# Designing an antibody Fv against a HicB-like antitoxin

The target is a HicB-like antitoxin domain-containing protein from Candidatus Diapherotrites.

Target sequence: MVGVYEVVIEKETETGQYYATVPLLPGCYSYADTLEGLVENMKEAISLHLEVLKEKNEFISNNEVFGLVKVSV

Starting Fv, numbered sequentially along each of its heavy and light chains: VH: QVQLQQPGADLVRPGVSVKLSCKASGYNFTSYDMNWVKQRPGQGLEWIGMIRPKNGEIRLSQKFKDKATLTVDKSSSTAYMQLSSPTSEDSAVYYCARDANSPEAEAYWGQGTLVTVSA VL: DIVLTQSPASLTVSLGQRATISCRASKSVKLVDLNLFEWYQQKPGQPPKLLIYRASNKASGIPARFSGSGSRTDFTLTINPVEADDVATYYCQQFMYGLATFGGGTKLEIK

Predicted complex (target, then binder):
């Protein structure tokens, strides 16, 4: 399975570390010291995730990531 | 079948560094992080650290920064942990483990190596 | 580092009863929508065995009587009903920021 996947990135303010998850691939997660390193690590994590889904004959969500908004409370 | 093979025991003299091995089989060694965990007799689990075999990235518990050195040999699918300057406090079972941070959400543990530091 | 505080340290229950084990993290272990949090079971002389991953998902082969709940800082493992095979020590673990820690453990015994 090949494609483009949205990655949600957080930066931990105390350490400066980057962390990310993939909304369409539950449990897909990685981290790195730099944003550039995070992108590389996420490519690897996504690739592994897709490989395992294919091996298990499992389904990726039909949903799409439509956007991000900020909401005040 | 995923397996992590560790020697059952290692008898170590105080101050003589020891290098523990963990041979992985049944999966692509470079695709998954390898963790090391200490457990003293009758005590709880202590996470030592993790190494990412693909790029050599390491995370270590602060307690073990000056005690443990993590390495891998990709060609033999083997992870290593070296304990520097062992004391009686280092006498414990040491596990290697592939954690559940993976698409399979499956954890695999070695049977552990009992390290005994004797006078 | 994130400290995990388990309670109680030991728990004695009758067969067929409910056991509830608590784990509290000193900082949130939730990344976006993902709790980086697990429960392990360990019997004497054996390595730990994964019970629950991502706070609430049963690992493969784990009986339905085990369940996990909670989010961010407060997590619970429930065993209901308790069976003789459940005599073990239970550990919570988090791995937020690639830096894992374990809770102190809870020893479960049967009356």
């Amino acid at each position: 399975m090949v494609g483009v996947y949205e990655v949600v990135i957080e930066k931990e303010t105390e350490t400066g570390q980057y962390y990310a998850t993939v909304p369409l691939l539950p449990g897909c997660y990685s981290y790195a010291d730099t944003l550039e390193g995070l992108v590389e690590n996420m490519k690897e994590a996504i690739s592994l995730h897709l490989e395992v889904l294919k091996e298990k004959n499992e389904f990726i969500s039909n949903n799409e990531v439509f956007g991000l908004v900020k909401v005040s409370v | 079948q995923v397996q992590l093979q560790q020697p059952g025991a290692d008898l170590v003299r105080p101050g003589v560094s020891v290098k523990l091995s963990c041979k992985a089989s049944g999966y692509n060694f470079t695709s998954y992080d390898m963790n090391w965990v200490k457990q003293r007799p009758g005590q709880g689990l202590e996470w030592i650290g993790m190494i990412r075999p693909k790029n050599g990235e390491i995370r270590l518990s602060q307690k073990f920064k000056d005690k443990a050195t993590l390495t891998v040999d990709k060609s033999s699918s083997t992870a290593y942990m070296q304990l520097s300057s062992p004391t009686s406090e280092d006498s414990a079972v040491y596990y290697c483990a592939r954690d559940a941070n993976s698409p399979e959400a499956e954890a695999y543990w070695g049977q552990g190596t009992l390290v005994t530091v004797s006078a | 580092d994130i400290v995990l505080t388990q309670s109680p340290a030991s728990l004695t229950v009758s067969l067929g009863q409910r056991a509830t084990i608590s784990c509290r993290a000193s900082k949130s272990v939730k990344l976006v929508d993902l709790n980086l949090f697990e429960w392990y079971q360990q019997k004497p002389g054996q390595p730990p065995k994964l019970l629950i991953y991502r706070a609430s998902n049963k690992a493969s082969g784990i009986p339905a009587r085990f369940s996990g709940s909670g989010s961010r800082t407060d997590f619970t493992l429930t065993i209901n009903p308790v069976e003789a095979d459940d005599v073990a020590t239970y550990y919570c673990q988090q791995f937020m920021y690639g830096l894992a820690t374990f809770g102190g453990g809870t020893k479960l015994e049967i009356k």

Every structure and binding outcome here comes from computation, not from experiment.

1. Does heavy S31R reduce the binder's affinity for the target? Prediction: No, affinity seems to increase greatly. In CDR-H1, serine only rests against target L48. Arginine keeps that contact and adds salt bridges to E44 and E51, which flank L48 on the target's helix. A long, positive side chain probably suits this spot because it can lie along the leucine and reach the acids on either side. This variant becomes the current lead.

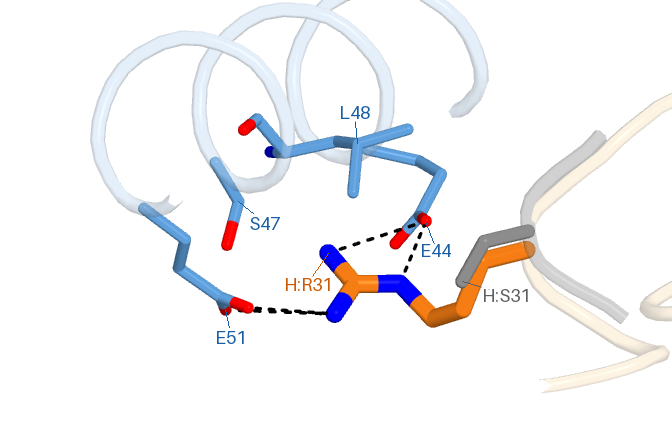
Heavy S31R near target E44, S47, L48 and E51, with the old side chain in gray, the new one in orange and target residues in blue. Only one of the repeated predictions is pictured each time, with dashes for its possible hydrogen bonds; the description keeps to bonds found in a majority of the models.

2. Would the heavy R52N variant be preferred over the current lead for engaging the target? Prediction: No, the current lead binds better. This CDR-H2 arginine hydrogen-bonds to target S30 and lies against Y31 on the same strand. Asparagine makes no lasting contact, presumably because it is too short, and nearby heavy K54 stops packing against target E44. The mutation is dropped.

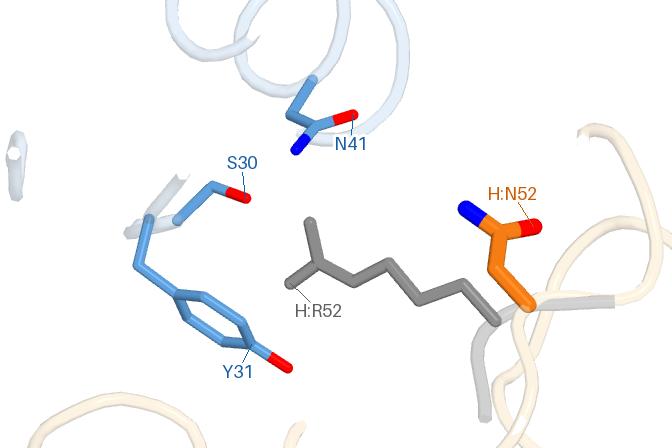
Heavy R52N with target S30, Y31 and N41.

3. Does heavy P103I make the binder–target association less stable? Prediction: Yes, association becomes less stable. The CDR-H3 proline nestles against the target's helical L48, H49 and V52. Isoleucine trades L48 for L53 and gains a backbone hydrogen bond to target K56. Since it is still nonpolar, the loss may reflect proline's compact shape or its stiffening of the loop. Proline stays.

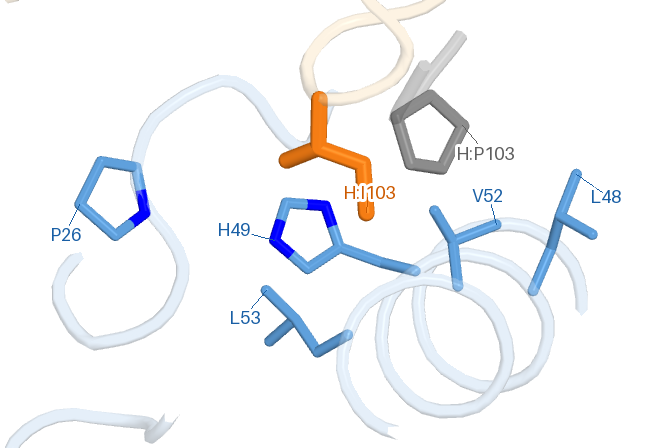
Heavy P103I among target L48, H49, V52 and L53.

4. Would you keep the heavy Y32F variant or drop it? Prediction: Drop it; binding suffers. Either ring contacts target L48 from CDR-H1, so the local contacts do not explain the result. Elsewhere, heavy P103 slips off target L48 and heavy R52 off target Y31, while heavy E104 gains a salt bridge to target K56. The tyrosine hydroxyl may help position the neighboring loops.

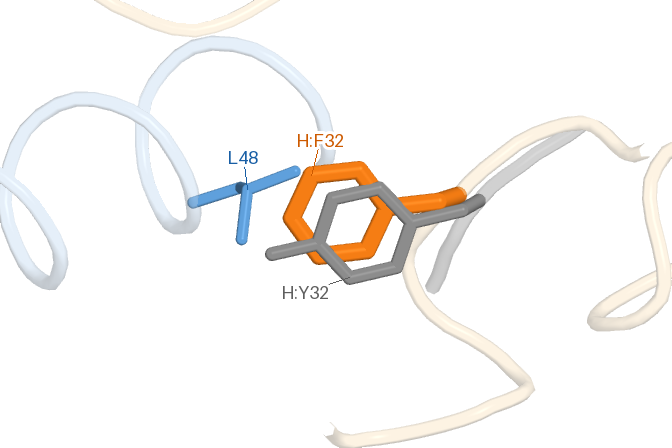
Heavy Y32F beside target L48.

5. Assess whether heavy Y32F, heavy N101M and light V32H together damage binding to the target. Prediction: They do; binding suffers. In CDR-L1, histidine turns valine's faint contact with target V8, E10 and T21 into firm packing, with a hydrogen bond to T21. In CDR-H3, however, methionine gives up asparagine's contact with target Y29 and only grazes G27. Heavy F32 still meets target L48, but that mutation is already unfavorable alone, so the effects of the other two are unclear. None is kept.

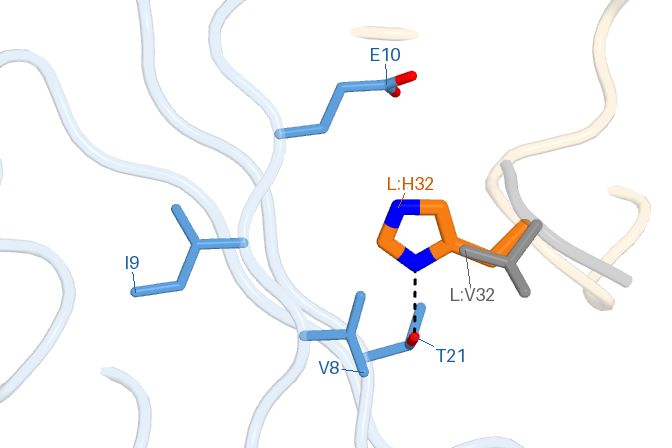
Light V32H with target V8, I9, E10 and T21.

6. Does the light F95I variant hold on to the target more tightly? Prediction: Seemingly not; its grip stays similar. The CDR-L3 phenylalanine leans on target Y29, which the smaller isoleucine only brushes. Light Y97 meanwhile gains a backbone hydrogen bond to target Y19. Either that compensates or the ring contributes little. The current lead is unchanged.

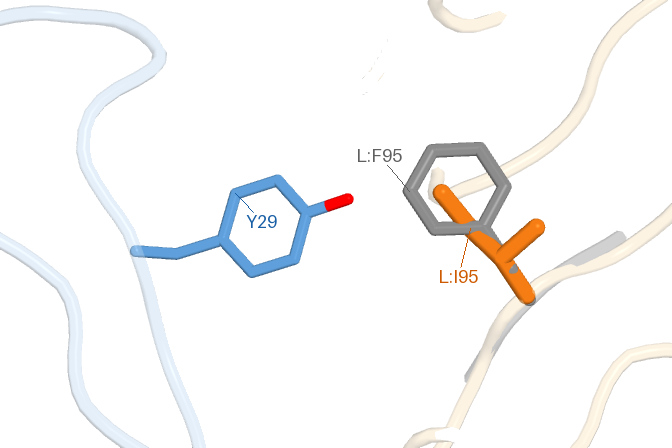
Light F95I next to target Y29.

7. Does heavy N55D reduce the binder's affinity for the target? Prediction: Yes, affinity seems to decrease. The CDR-H2 asparagine hydrogen-bonds to N41 on the target's helix, whereas aspartate finds no stable partner. Heavy R52 also lets go of target S30 and Y31. Aspartate cannot donate a side-chain hydrogen bond, and its negative charge is probably unwelcome near this acidic surface. Asparagine stays.

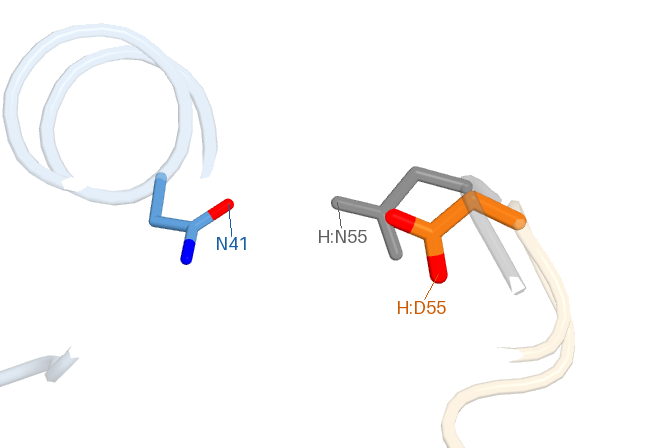
Heavy N55D near target N41.

8. Would a variant with heavy E57L, heavy R59N and light Y97F be preferred over the current lead? Prediction: No, the current lead binds far better. Before the change, heavy E57 hydrogen-bonds to target N41. Heavy R59, also in CDR-H2, hydrogen-bonds to target Q17, lies against Y31 and forms a salt bridge with D33. Light Y97 contacts target E12, Y19 and Y29. The variant cannot be placed reliably on the target, so its contacts are unknown. Removing so much polar chemistry is a plausible cause, but no single mutation can be blamed. All are dropped.

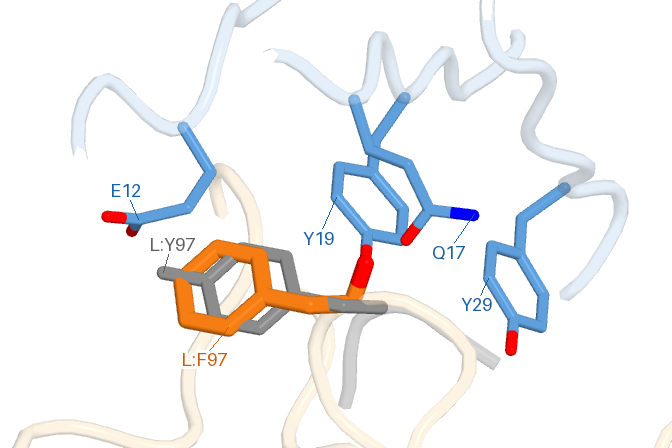
Light Y97F with target E12, Q17, Y19 and Y29.

9. Do heavy P103R, light L36A and light R54Y together make the association less stable? Prediction: Yes, it becomes much less stable. Heavy R103 reaches target E58 for a salt bridge but abandons L48 and V52. In CDR-L1, alanine loses leucine's contact with target Y29. In CDR-L2, tyrosine keeps arginine's contact with target G27 and adds a hydrogen bond to its backbone. The new polar bonds apparently cannot repay the lost nonpolar packing, though the mutations' shares are unresolved. The set is discarded.

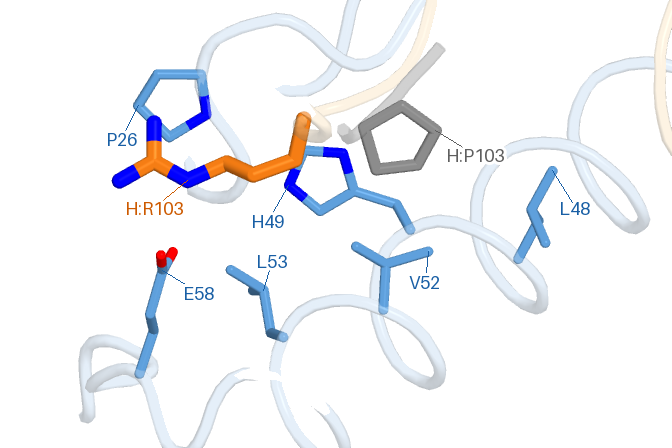
Heavy P103R with target L48, H49, V52, L53 and E58.

10. Would you keep or drop a variant with heavy R31K, heavy N101Q and light L31F? Prediction: Drop it; binding suffers. Heavy K31 retains target L48 and the salt bridge to E51, but not the one to E44. Heavy Q101 hydrogen-bonds to target Y29 where asparagine packed against it. In CDR-L1, phenylalanine keeps target E10, Y19 and T21 but exchanges Y29 for A20. Lysine's narrower charged tip and the looser packing around Y29 could each contribute.

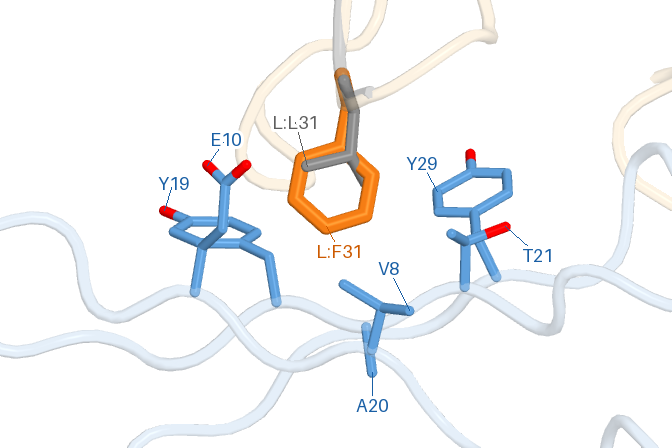
Light L31F with target E10, Y19, A20, T21 and Y29.

11. Assess whether heavy P103K damages binding to the target. Prediction: It does; binding suffers badly. Lysine contacts target H49, V52 and L53 and forms a salt bridge with E58, but leaves L48, as isoleucine and arginine do. Proline's fit against L48 therefore looks important, and a charge on this largely nonpolar patch probably adds to the cost. Proline stays.

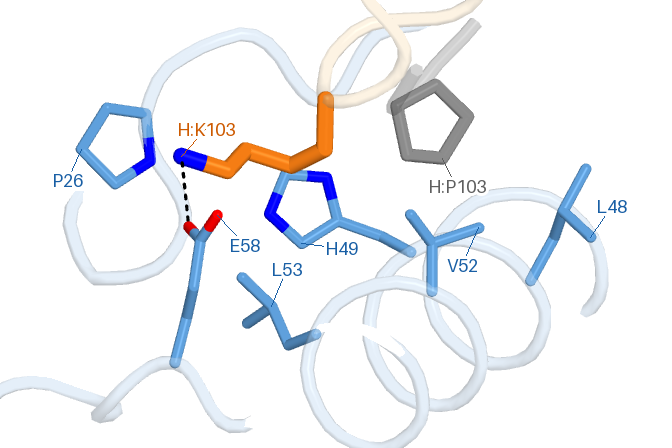
Heavy P103K with target L48, H49, V52, L53 and E58.

12. Does the heavy E57R variant hold on to the target more tightly? Prediction: Seemingly not; its grip loosens sharply. Glutamate hydrogen-bonds to target N41, while the arginine variant yields no trustworthy binding arrangement, so contacts cannot explain the outcome. As with leucine in trial 8, the change removes an acid from a loop rich in positive residues (heavy R52, K54 and R59), which it may help organize. Glutamate is retained.

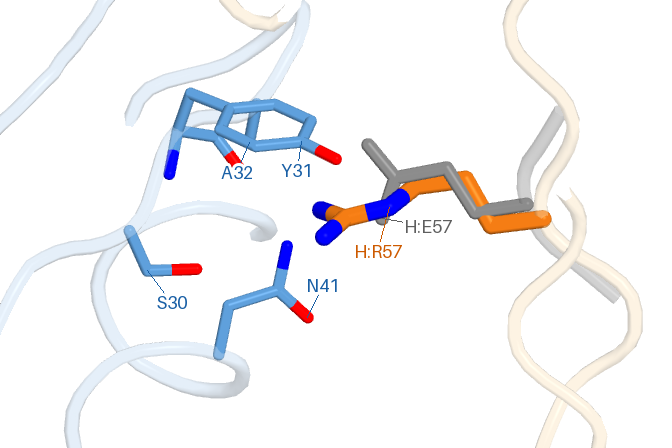
Heavy E57R, laid onto the earlier design's pose, with target S30, Y31, A32 and N41.

13. Does light R54Y alone reduce the binder's affinity for the target? Prediction: Yes, affinity seems to decrease. As in trial 9, tyrosine stays against G27 in a target loop and hydrogen-bonds to its backbone. Yet heavy P103 shifts from target L48 toward L53, and heavy R52 loses its packing against target Y31. The local gain may come at the expense of the overall fit, or arginine's charge may matter. The mutation is dropped.

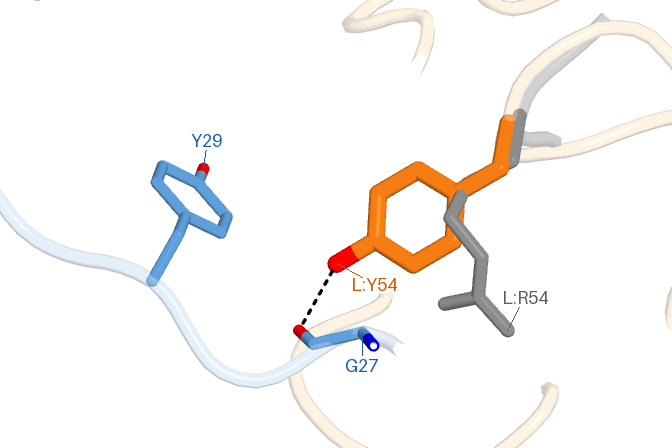
Light R54Y near target G27 and Y29.

14. Would the light G98F variant be preferred over the current lead? Prediction: No; neither binds better. The CDR-L3 glycine makes a backbone hydrogen bond to target Y29. Phenylalanine replaces it with packing across target Y19, Y29, S30 and Y31, but the salt bridge from heavy R59 to target D33 disappears. There seems to be room for a ring, with gains and losses canceling. Glycine stays.

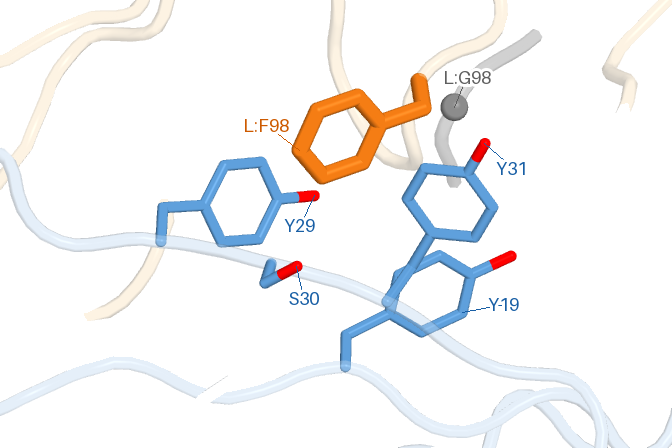
Light G98F against target Y19, Y29, S30 and Y31.

15. Does light Y97L make the association less stable? Prediction: No, association becomes more stable. This CDR-L3 tyrosine contacts target E12 and Y19, and its backbone hydrogen-bonds to target Y29. Leucine gives up that bond but extends the packing to target Q17 and Y31. A smaller, branched side chain may settle more easily among the tyrosines of these strands. Heavy R31 also gains a hydrogen bond to target S47. This variant becomes the current lead.

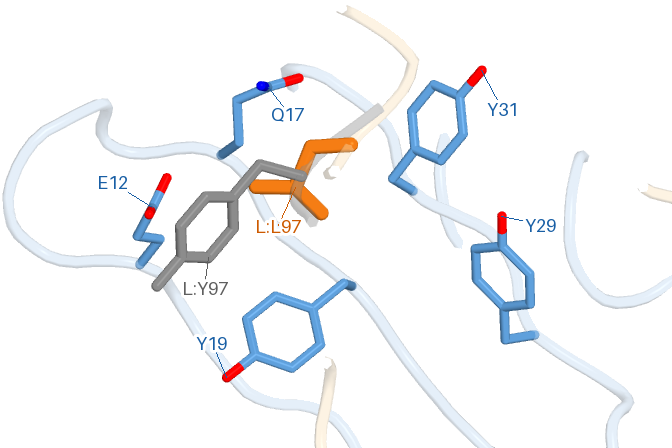
Light Y97L with target E12, Q17, Y19, Y29 and Y31.

16. Would you keep the heavy N101P variant or drop it? Prediction: Drop it; binding suffers. In the current lead, asparagine both touches and hydrogen-bonds to target Y29. Proline does neither and only skims target L48, from which heavy P103 is dislodged. Losing the amide and constraining the CDR-H3 backbone probably both hurt. No replacement tried here appears in an improved variant, though only proline is tested alone.

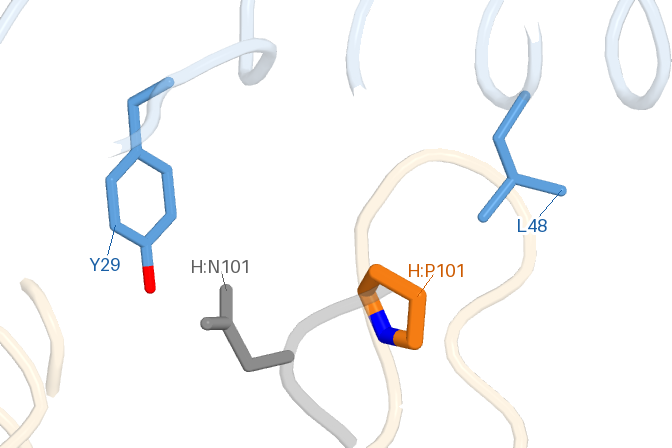
Heavy N101P with target Y29 and L48.

17. Assess whether heavy M50F, light F95L and light M96Y together damage binding to the target. Prediction: They don't; binding improves. In CDR-H2, phenylalanine only brushes target Y31, as methionine did. In CDR-L3, light L95 loses a faint contact with target Y29, while light Y96 hydrogen-bonds to target E12 where methionine had no regular partner. Light L97 gains a backbone hydrogen bond to target Q17, although CDR-H2 loses its bonds to target S30 and N41. Better anchoring of CDR-L3 is a plausible explanation, but no mutation is isolated. All three enter the current lead.

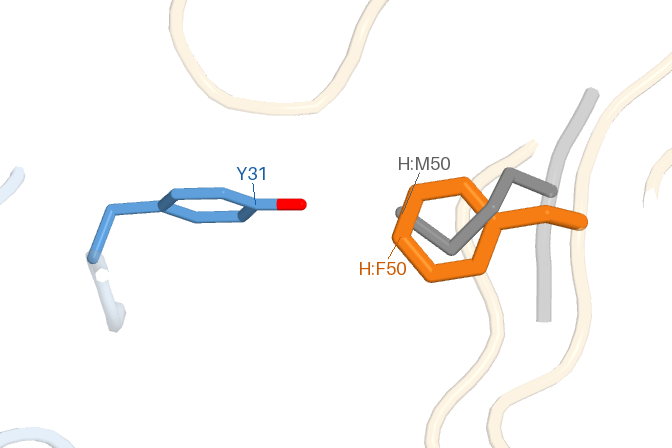
Heavy M50F beside target Y31.

18. Does the light R54T variant hold on to the target more tightly? Prediction: Seemingly not; its grip loosens. Arginine now hydrogen-bonds to the backbone of target G27, which threonine appears too short to reach. Light L34 also loses target G27, and light L97 loses target Q17. Since tyrosine reaches G27 and still fares worse, arginine's flexibility or charge probably matters along with its length. Arginine stays.

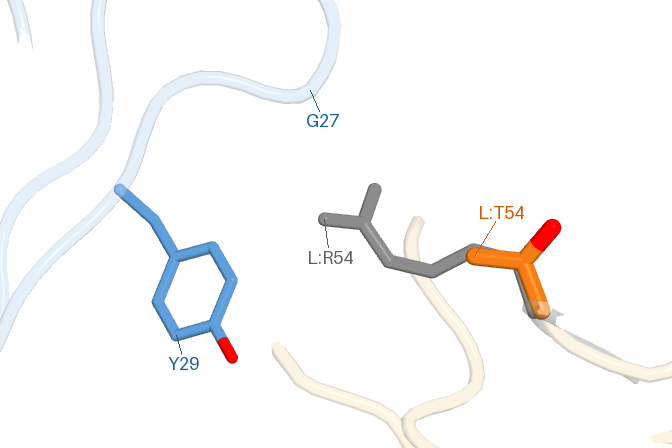
Light R54T near target G27 and Y29.

The best design overall comes from trial 17. It carries heavy S31R and M50F with light F95L, M96Y and Y97L, and is predicted to bind far better than the starting Fv.

Final sequence: VH: QVQLQQPGADLVRPGVSVKLSCKASGYNFTRYDMNWVKQRPGQGLEWIGFIRPKNGEIRLSQKFKDKATLTVDKSSSTAYMQLSSPTSEDSAVYYCARDANSPEAEAYWGQGTLVTVSA VL: DIVLTQSPASLTVSLGQRATISCRASKSVKLVDLNLFEWYQQKPGQPPKLLIYRASNKASGIPARFSGSGSRTDFTLTINPVEADDVATYYCQQLYLGLATFGGGTKLEIK

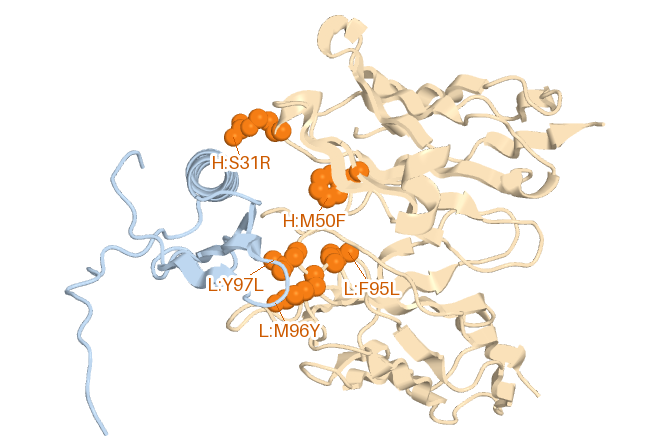
The whole final complex, with the target in pale blue, the binder in pale orange and side chains that differ from the start as orange spheres.

On the target's helix, the predictions favor positive charge toward E44 and E51 and close packing around L48, H49 and V52. Arginine at heavy 31 gives the clearest predicted gain, with heavy K54 also pairing with target E44. The nonpolar patch is best served by proline at heavy 103 and tyrosine at heavy 32.

On the target's strands, they favor aliphatic side chains against Y19, Y29 and Y31, supplied by leucines at light 31, 34, 36 and 97. Polar partners surround these: heavy N101 for target Y29, heavy R59 for target Q17 and D33, light K27 for target E12 and E14, and light R54 for the backbone of target G27. Light Y96 also bonds to target E12, though its own contribution is untested.

The predictions argue against replacing heavy P103, especially with a charged residue, and against shortening heavy R52 or light R54. They also disfavor an acid at heavy 55 and an arginine at heavy 57, so positive charge helps only where it fits. Added contacts are not expected to pay when they pull the binder off target L48 or break an existing salt bridge.